The surface this binder covers is a patch of strands, loops and short helical stretches, where aromatic and aliphatic side chains lie beside charged ones. It belongs to our target, malonate decarboxylase holo-[acyl-carrier-protein] synthase from Roseovarius.

The target sequence is: MTSRSPQRHDLVFVDPKFFGGTPMDRELAAWAGAGFPFVQRMQPGQAVACQLGWPRPLGAPRRRFGFSVPFDAVVWRSRPPHLRDVAAAAPDGWTQALRRAFTLEQAFNLRIRVYGSLAWQGLTGLRYVHANSDLDLLVEGLDGLAPGDRRAAISRLIAGATPRVDGEAVLADRAAISLREFLKESSQVLVRHLQGPRLEPHPLGGIA

Our starting minibinder, 67 residues long, is: MITYLIPIFTPRGTLYIKVKSKTKKIKVTKKVLKELIKEAKKLAKKKGYTKKEIKELVEKVKEEAKD

A model of the two together, with the target as the first chain:
């Protein structure tokens, strides 16, 4: 794939040959060599290297690890998986929340992707989901809805859900707002850009 | 020629589709897309995917190529 503009939560596949010989580098190389990705982190505009995160499975001594690789080390980028692609990896207790998300995806013509523990469990087959894990959703396609429908879709995704549903609404410019922040009646909200968060006017004017 | 494994996420797991490229970064042309689809179908048939699942896979390959 020709390089497309990076986006938050991109899954980033790295050529394992770019890692050195330290014990940590060998672990990174083995991970990449197994075909597993890393995750795009905040990428300041002046950074000279790709900023990556390495979420670790349950039981790892360090659950999250940040590092960078040369831009030339990136082989491929994918958006996070669609919920339907990793739903089978979810605990049985998540069935109702998953069905609700699928129903809302169809009813509102949305695209729902997943990040966080369920995504990594589905991608790797390793254990990431624990008793207090959230279902972390990326909700795309909201810009095709009337303002009231945007709020209704998000509210129905998170209301009373077990597990707790969290995540982000993806804006037309590829920035994001927390789902819960999107529902707040505030004139300004924290908008998460690749380069960093900024406080910006609420897309719906504060009160819908 | 450099050989790359392109991941395609499916409900049954991730398929790794082999693609050859003359460059370090793969440019997805119409020719490369045809190759991706051909290899995806071949791999999915080997793994026992149904005709409907293979149709869905082809659409995912097209979507991934655009991203």

Every structure and binding effect here is predicted by computation, and none is measured in a laboratory.

In the starting model, the binder's first strand lays Ile6, Pro7 and Phe9 across a surface that includes target Leu11, Phe13, Trp76 and Leu123. Its second helix brings Lys60, Glu63 and Glu64 to nearby polar groups. Each mutant is compared with the parent sequence, meaning the best design so far, and only an improvement is carried forward.

Q: What is the predicted binding consequence of I6T?

A: Reduced binding. In the parent sequence, Ile6 on the first strand rests against target Trp76. With threonine there, the binder cannot be placed with confidence. A smaller, more polar side chain probably covers the indole ring less well.

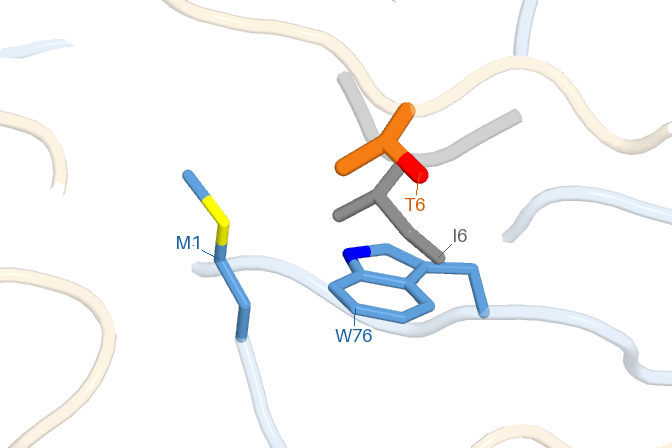
The I6T site with target Met1 and Trp76, showing the old side chain in gray, the new one in orange and target residues in blue. These views use one predicted model apiece and draw its polar contacts as dashes; some don't hold up in repeat predictions, and the text doesn't count them.

Q: Does E56D represent an improvement in predicted binding?

A: No, it is neither better nor worse. Glu56, on the binder's second helix, has no stable contact with the target, and neither does the shorter aspartate, which keeps the charge. The parent sequence stands.

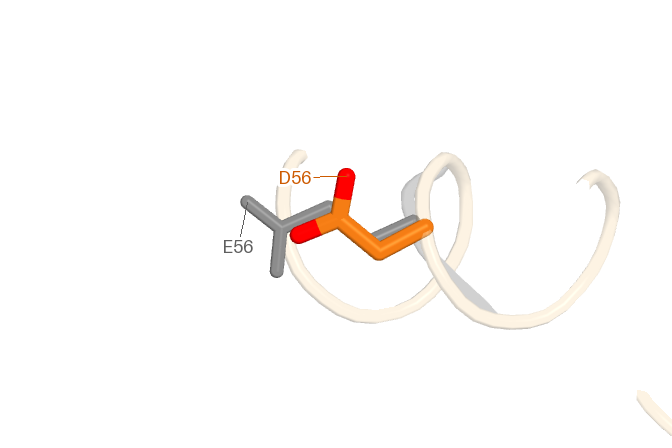
The E56D site, with no target residue near enough to draw.

Q: How do P11Q and E64R together alter the interaction?

A: The modelled interaction is diminished. Binder loop residue Pro11 originally meets target Asp85, while helical Glu64 hydrogen-bonds to target Trp76 and Ser78. The mutant has no reliable pose. Arginine reverses the charge and cannot accept hydrogen bonds as glutamate does, and losing proline may loosen the loop, so either mutation could be responsible.

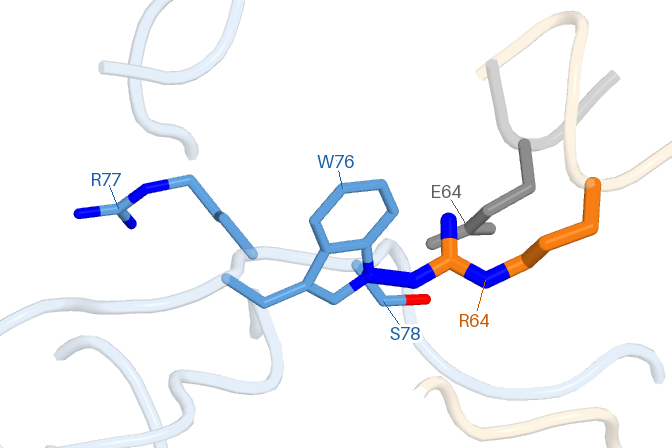
E64R beside target Trp76, Arg77 and Ser78.

Q: What do K27N, V28H and E64Q mean for binding?

A: Reduced binding is predicted. In the parent's loop, Lys27 grazes target Thr2 and Val28 leans on target Met1. The mutant's placement is uncertain. Histidine makes a small hydrophobic contact bulkier and more polar, and glutamine may disturb the hydrogen bonds of binder Glu64, but we cannot separate these effects.

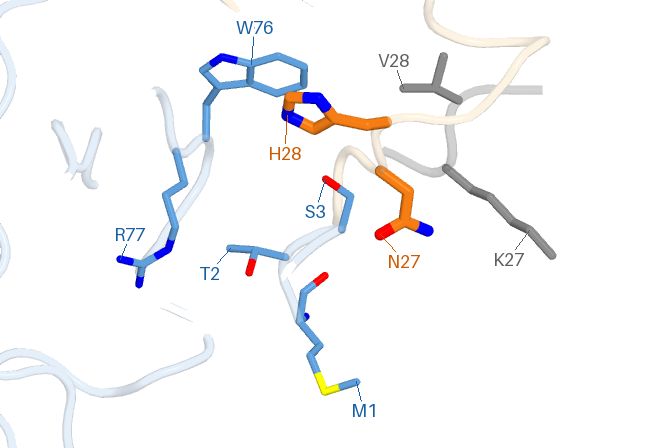
V28H and K27N with target Met1, Thr2, Ser3, Trp76 and Arg77.

Q: Is Y4W with F9D an improvement?

A: No, a predicted regression. Both lie on the binder's first strand. Tyr4 only brushes target Val75, but Phe9 nestles among target Leu11, Phe13, Ser78, Pro81, Asp85 and Leu123. No dependable pose emerges. Burying a carboxylate in that largely hydrophobic pocket, beside another acid, seems the likelier problem, although it is not tested alone.

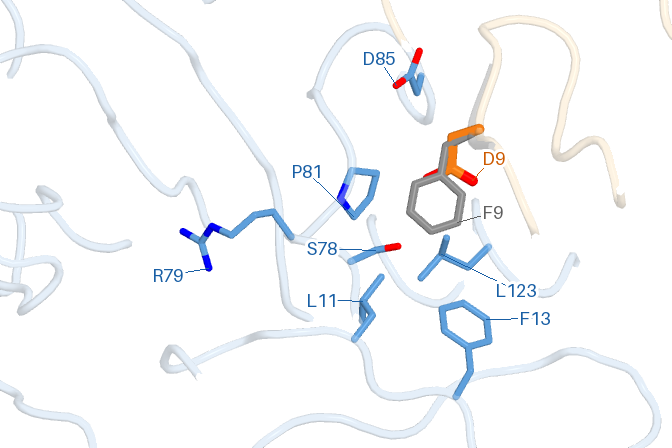
F9D laid onto the earlier design's pose, among target residues including Leu11, Phe13, Asp85 and Leu123.

Q: How do I26Y, E64Y and D67N change the interaction?

A: It is predicted to weaken. In the parent sequence, Ile26 shares a backbone hydrogen bond with target Met1, Glu64 engages target Trp76 and Ser78, and terminal Asp67 lies against target Arg4. The new contacts cannot be trusted. The tyrosines may crowd the interface, and removing acids may hurt near the target's arginines.

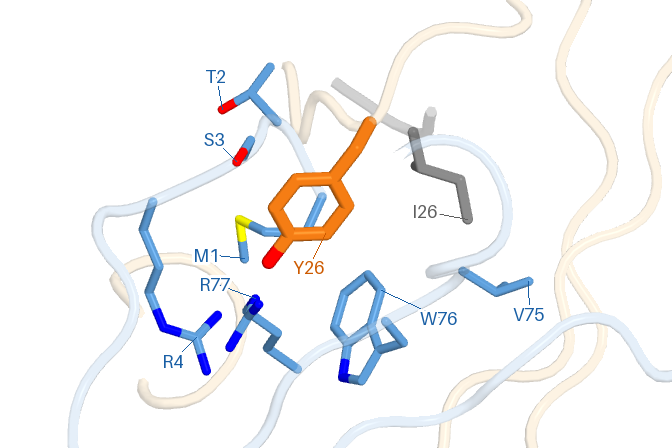
I26Y laid onto the earlier design's pose, near target residues including Met1, Arg4 and Trp76.

Q: What is the binding consequence of P7W, E63H and K66F?

A: Lower predicted binding. Binder Pro7 fits against target Phe13 and Trp76. On the binder's second helix, Glu63 hydrogen-bonds to target His82 and forms a salt bridge with Arg113, while Lys66 skims target Met1. The mutant finds no convincing placement. Tryptophan may be too large for the proline's space, and histidine cannot supply the negative charge for that bridge.

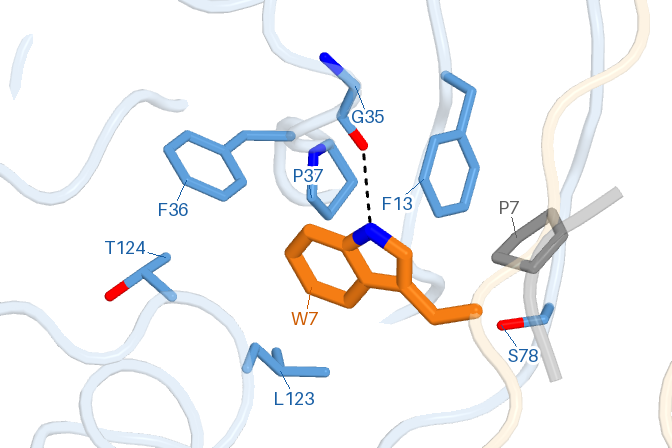
P7W among target residues including Phe13, Gly35, Pro37 and Leu123.

Q: Do F9Y and Y16F improve binding?

A: No, the prediction is a regression. The binder gains a hydroxyl at its pocket residue, Phe9, and loses one at second-strand Tyr16, which hydrogen-bonds to the backbone of target Gly35 in the parent. Without a trustworthy pose, this mutant cannot tell us whether burying one hydroxyl or removing the other does the harm.

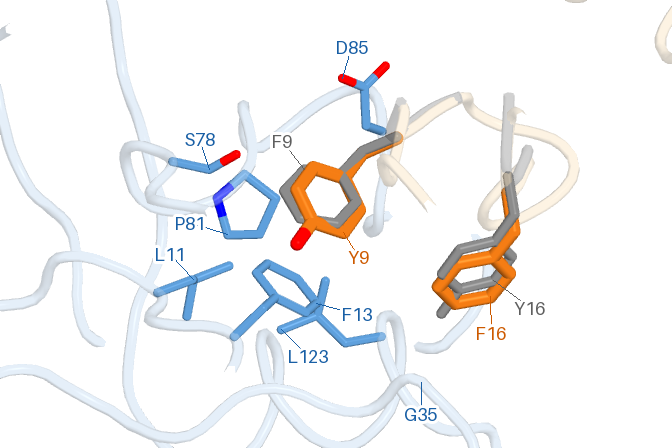
F9Y and Y16F with target residues including Leu11, Phe13, Gly35 and Leu123.

Q: How do F9M, K25R and E63D alter the interaction?

A: The computed interaction is diminished, and the pose is unresolved. Methionine is hydrophobic but lacks the flat ring that binder Phe9 puts in the pocket. Aspartate keeps the charge of binder Glu63 but may fall short of target His82 and Arg113. Binder loop residue Lys25 has only a glancing contact with target Met1 to lose.

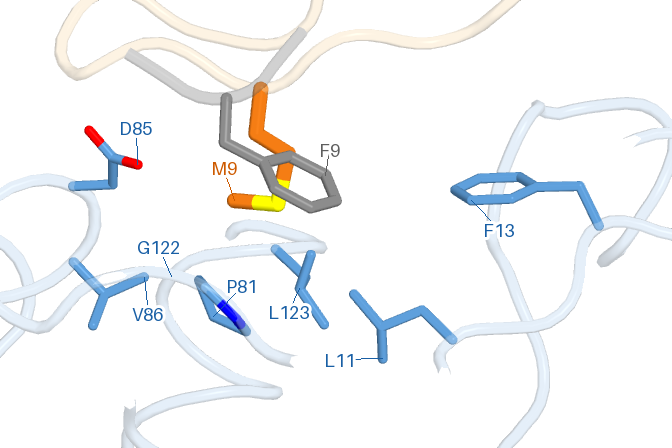
F9M among target residues including Leu11, Phe13, Pro81 and Leu123.

Q: What does I26L alone do to binding?

A: Predicted binding is essentially unaltered. This binder loop position gives up its backbone hydrogen bond with target Met1 and settles against target Trp76 instead. The exchange appears roughly even, and the mutation is not kept.

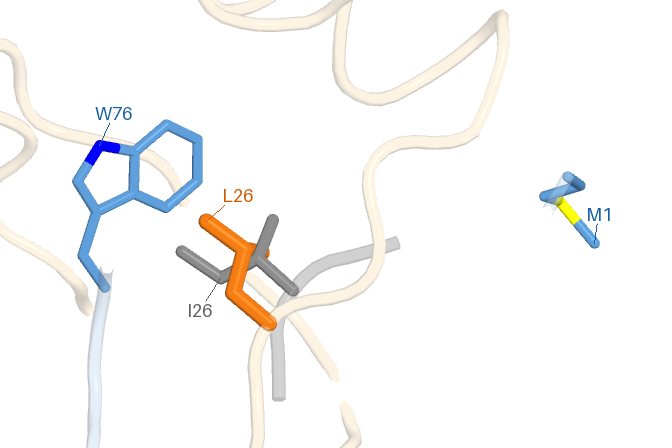
I26L beside target Met1 and Trp76.

Q: Does T10G with K25A make a better binder?

A: No, it is predicted to be worse. These binder loop residues make only faint contact, Thr10 with target Asp85 and Lys25 with target Met1, and the mutant has no assured pose. The contacts do not explain the loss, though glycine might loosen the loop next to binder Phe9.

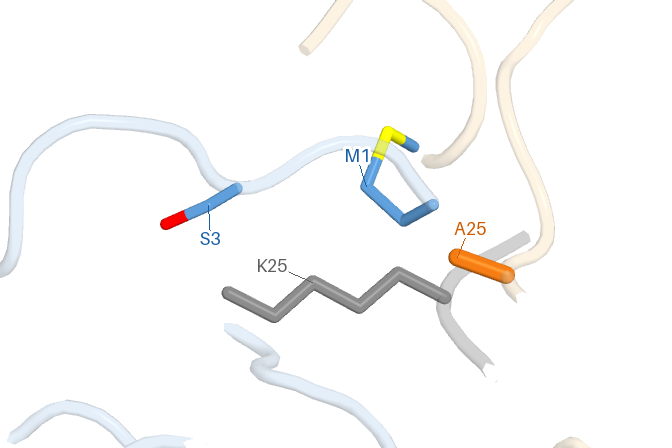
K25A laid onto the earlier design's pose, with target Met1 and Ser3.

Q: How do T14I, Y16F and D67Q affect the interaction?

A: The predicted interaction is enhanced. On the binder's second strand, Thr14 hardly reaches target Leu123, whereas Ile14 presses against it. Phe16 gives up the hydrogen bond to target Gly35 but stays against it and adds target Phe13. At the binder's end, Gln67 keeps target Arg4 and also meets Arg79, hydrogen-bonding to its backbone. Broader hydrophobic coverage is a plausible cause, though no mutation earns the credit alone. All three enter the parent sequence.

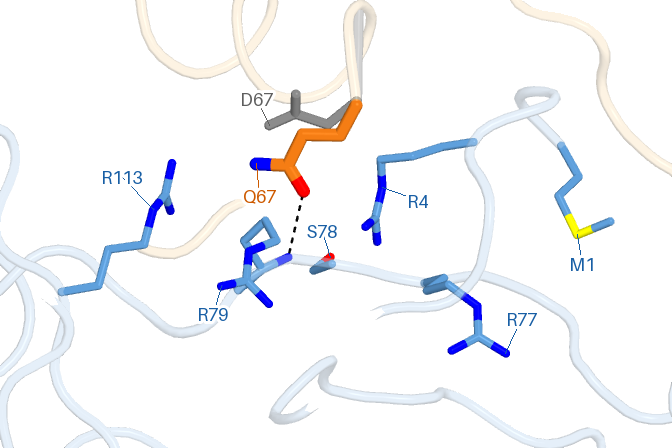
D67Q with target residues including Arg4, Arg77, Arg79 and Arg113.

Q: What is the binding consequence of L5E?

A: Greatly enhanced binding is predicted. Neither leucine nor glutamate at this first-strand position holds a steady contact with the target, so direct contacts do not explain the gain. Elsewhere, binder Phe9 adds target Pro80, which may reflect a subtly different seating of the strand. L5E joins the parent sequence.

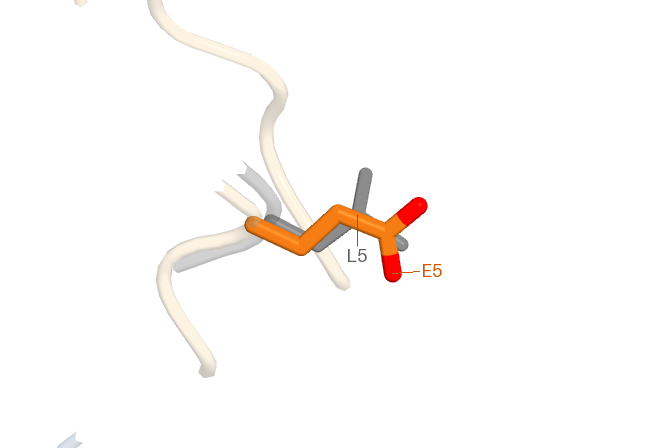
The L5E site, with no target residue near enough to draw.

Q: Do F9Y, E63F and E64D represent an improvement?

A: No, a large predicted regression. In the parent sequence, Phe9 fills the pocket, Glu63 engages target His82, Arg111 and Arg113, and Glu64 bonds to target Trp76 and Ser78. The mutant yields no credible pose. A buried hydroxyl, lost salt bridges and a shortened acid could each contribute.

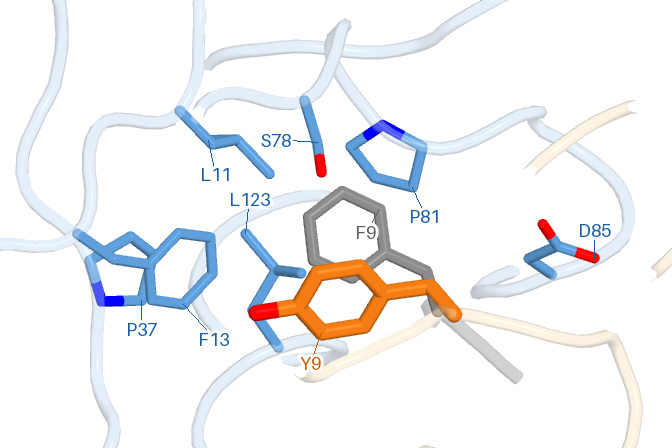
F9Y among target residues including Leu11, Phe13, Pro81 and Leu123.

Q: How does T10K alter the interaction?

A: It is diminished in the prediction. Like threonine, the lysine only grazes target Asp85, and it also brushes Gly122. Binder Val28 gains target Trp76, but binder Phe9 loses target Pro80 and binder Pro11 loses target Asp85. Lysine forms no salt bridge with the nearby acid and seems instead to unsettle its neighbours.

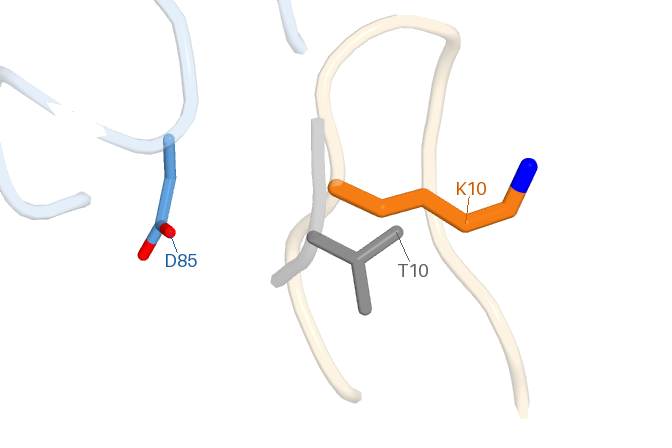
T10K beside target Asp85.

Q: What follows for binding from I26L, E56D and E64Q?

A: Reduced binding is expected. Binder Gln64 keeps the hydrogen bond to target Ser78 but loses both bonding and packing with Trp76, and binder Glu63 loses its packing against target His82. Binder position 26 stays marginal and position 56 stays out of contact. Since I26L and E56D were each neutral in the starting design, E64Q is the likeliest cause.

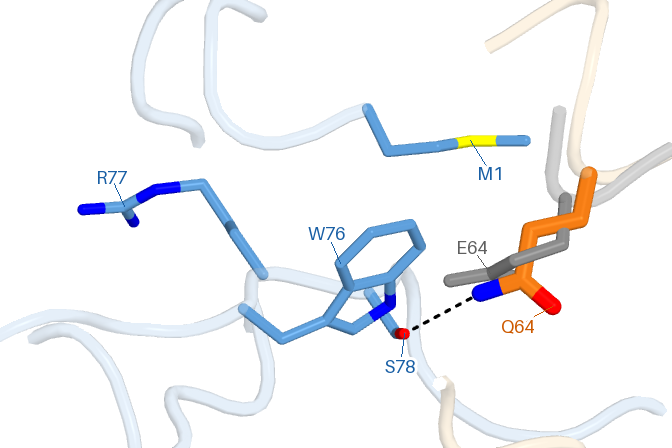
E64Q with target Met1, Trp76, Arg77 and Ser78.

Q: Does E56D alone improve the present parent sequence?

A: No, predicted binding is about the same. Neither acid makes lasting contact with the target. Binder Gln67 picks up a contact with target Arg4, which seems to come and go between models, without evident benefit. Glu56 stays.

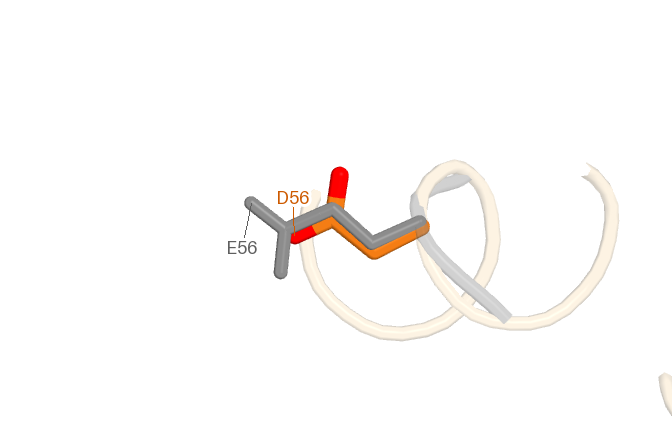
E56D, with no target residue close enough to appear.

Q: How do Y4H and I26L alter the interaction?

A: The modelled interaction is enhanced. Binder position 4 has no stable target contact before or after, and position 26 loses its slight touch on target Met1. Meanwhile, binder Lys25 gains a hydrogen bond to the backbone of target Val74. A small loop adjustment may be responsible, but we cannot assign it to either mutation. Both are kept.

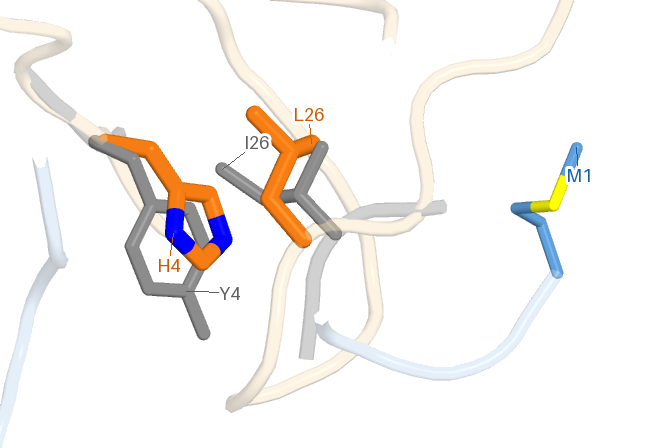
I26L and Y4H with target Met1.

This mutant is the best design overall and is predicted to bind far better than the start, with a confidently modelled interface. It carries Y4H, L5E, T14I, Y16F, I26L and D67Q.

Its sequence is: MITHEIPIFTPRGILFIKVKSKTKKLKVTKKVLKELIKEAKKLAKKKGYTKKEIKELVEKVKEEAKQ

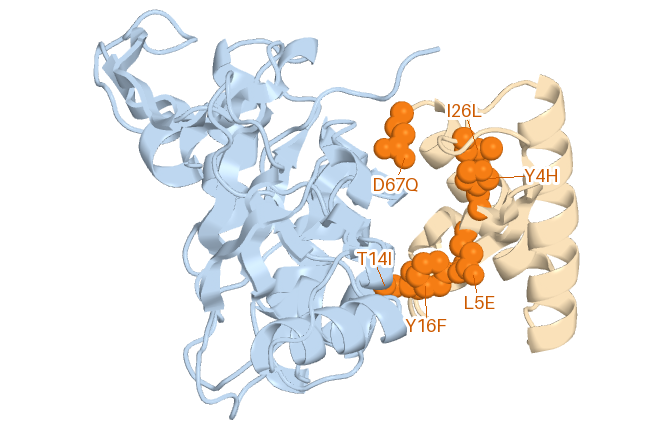
The whole final complex, with the target pale blue, the binder pale orange and side chains that differ from the start as orange spheres.

So what does this target want from a binder? The predictions favor a hydrophobic strand face, with Ile6 and Pro7 against target Trp76, Phe9 in the pocket lined by target Leu11, Phe13, Pro80, Pro81 and Leu123, and Ile14 and Phe16 extending the cover around target Phe13. Beside that face, they favor long acidic side chains on the helix: Glu63 for target His82 and Arg113, and Glu64 for target Trp76 and Ser78. Binder Lys60 pairs with target Asp85, though its contribution is untested.

The predictions disfavor threonine at binder position 6, lysine at position 10, and every mutant that replaces Phe9, Glu63 or Glu64, even conservatively, although those replacements always come with other mutations. They also favor Glu5, and His4 together with Leu26, none of which steadily touches the target, so positions just outside the interface deserve attention too.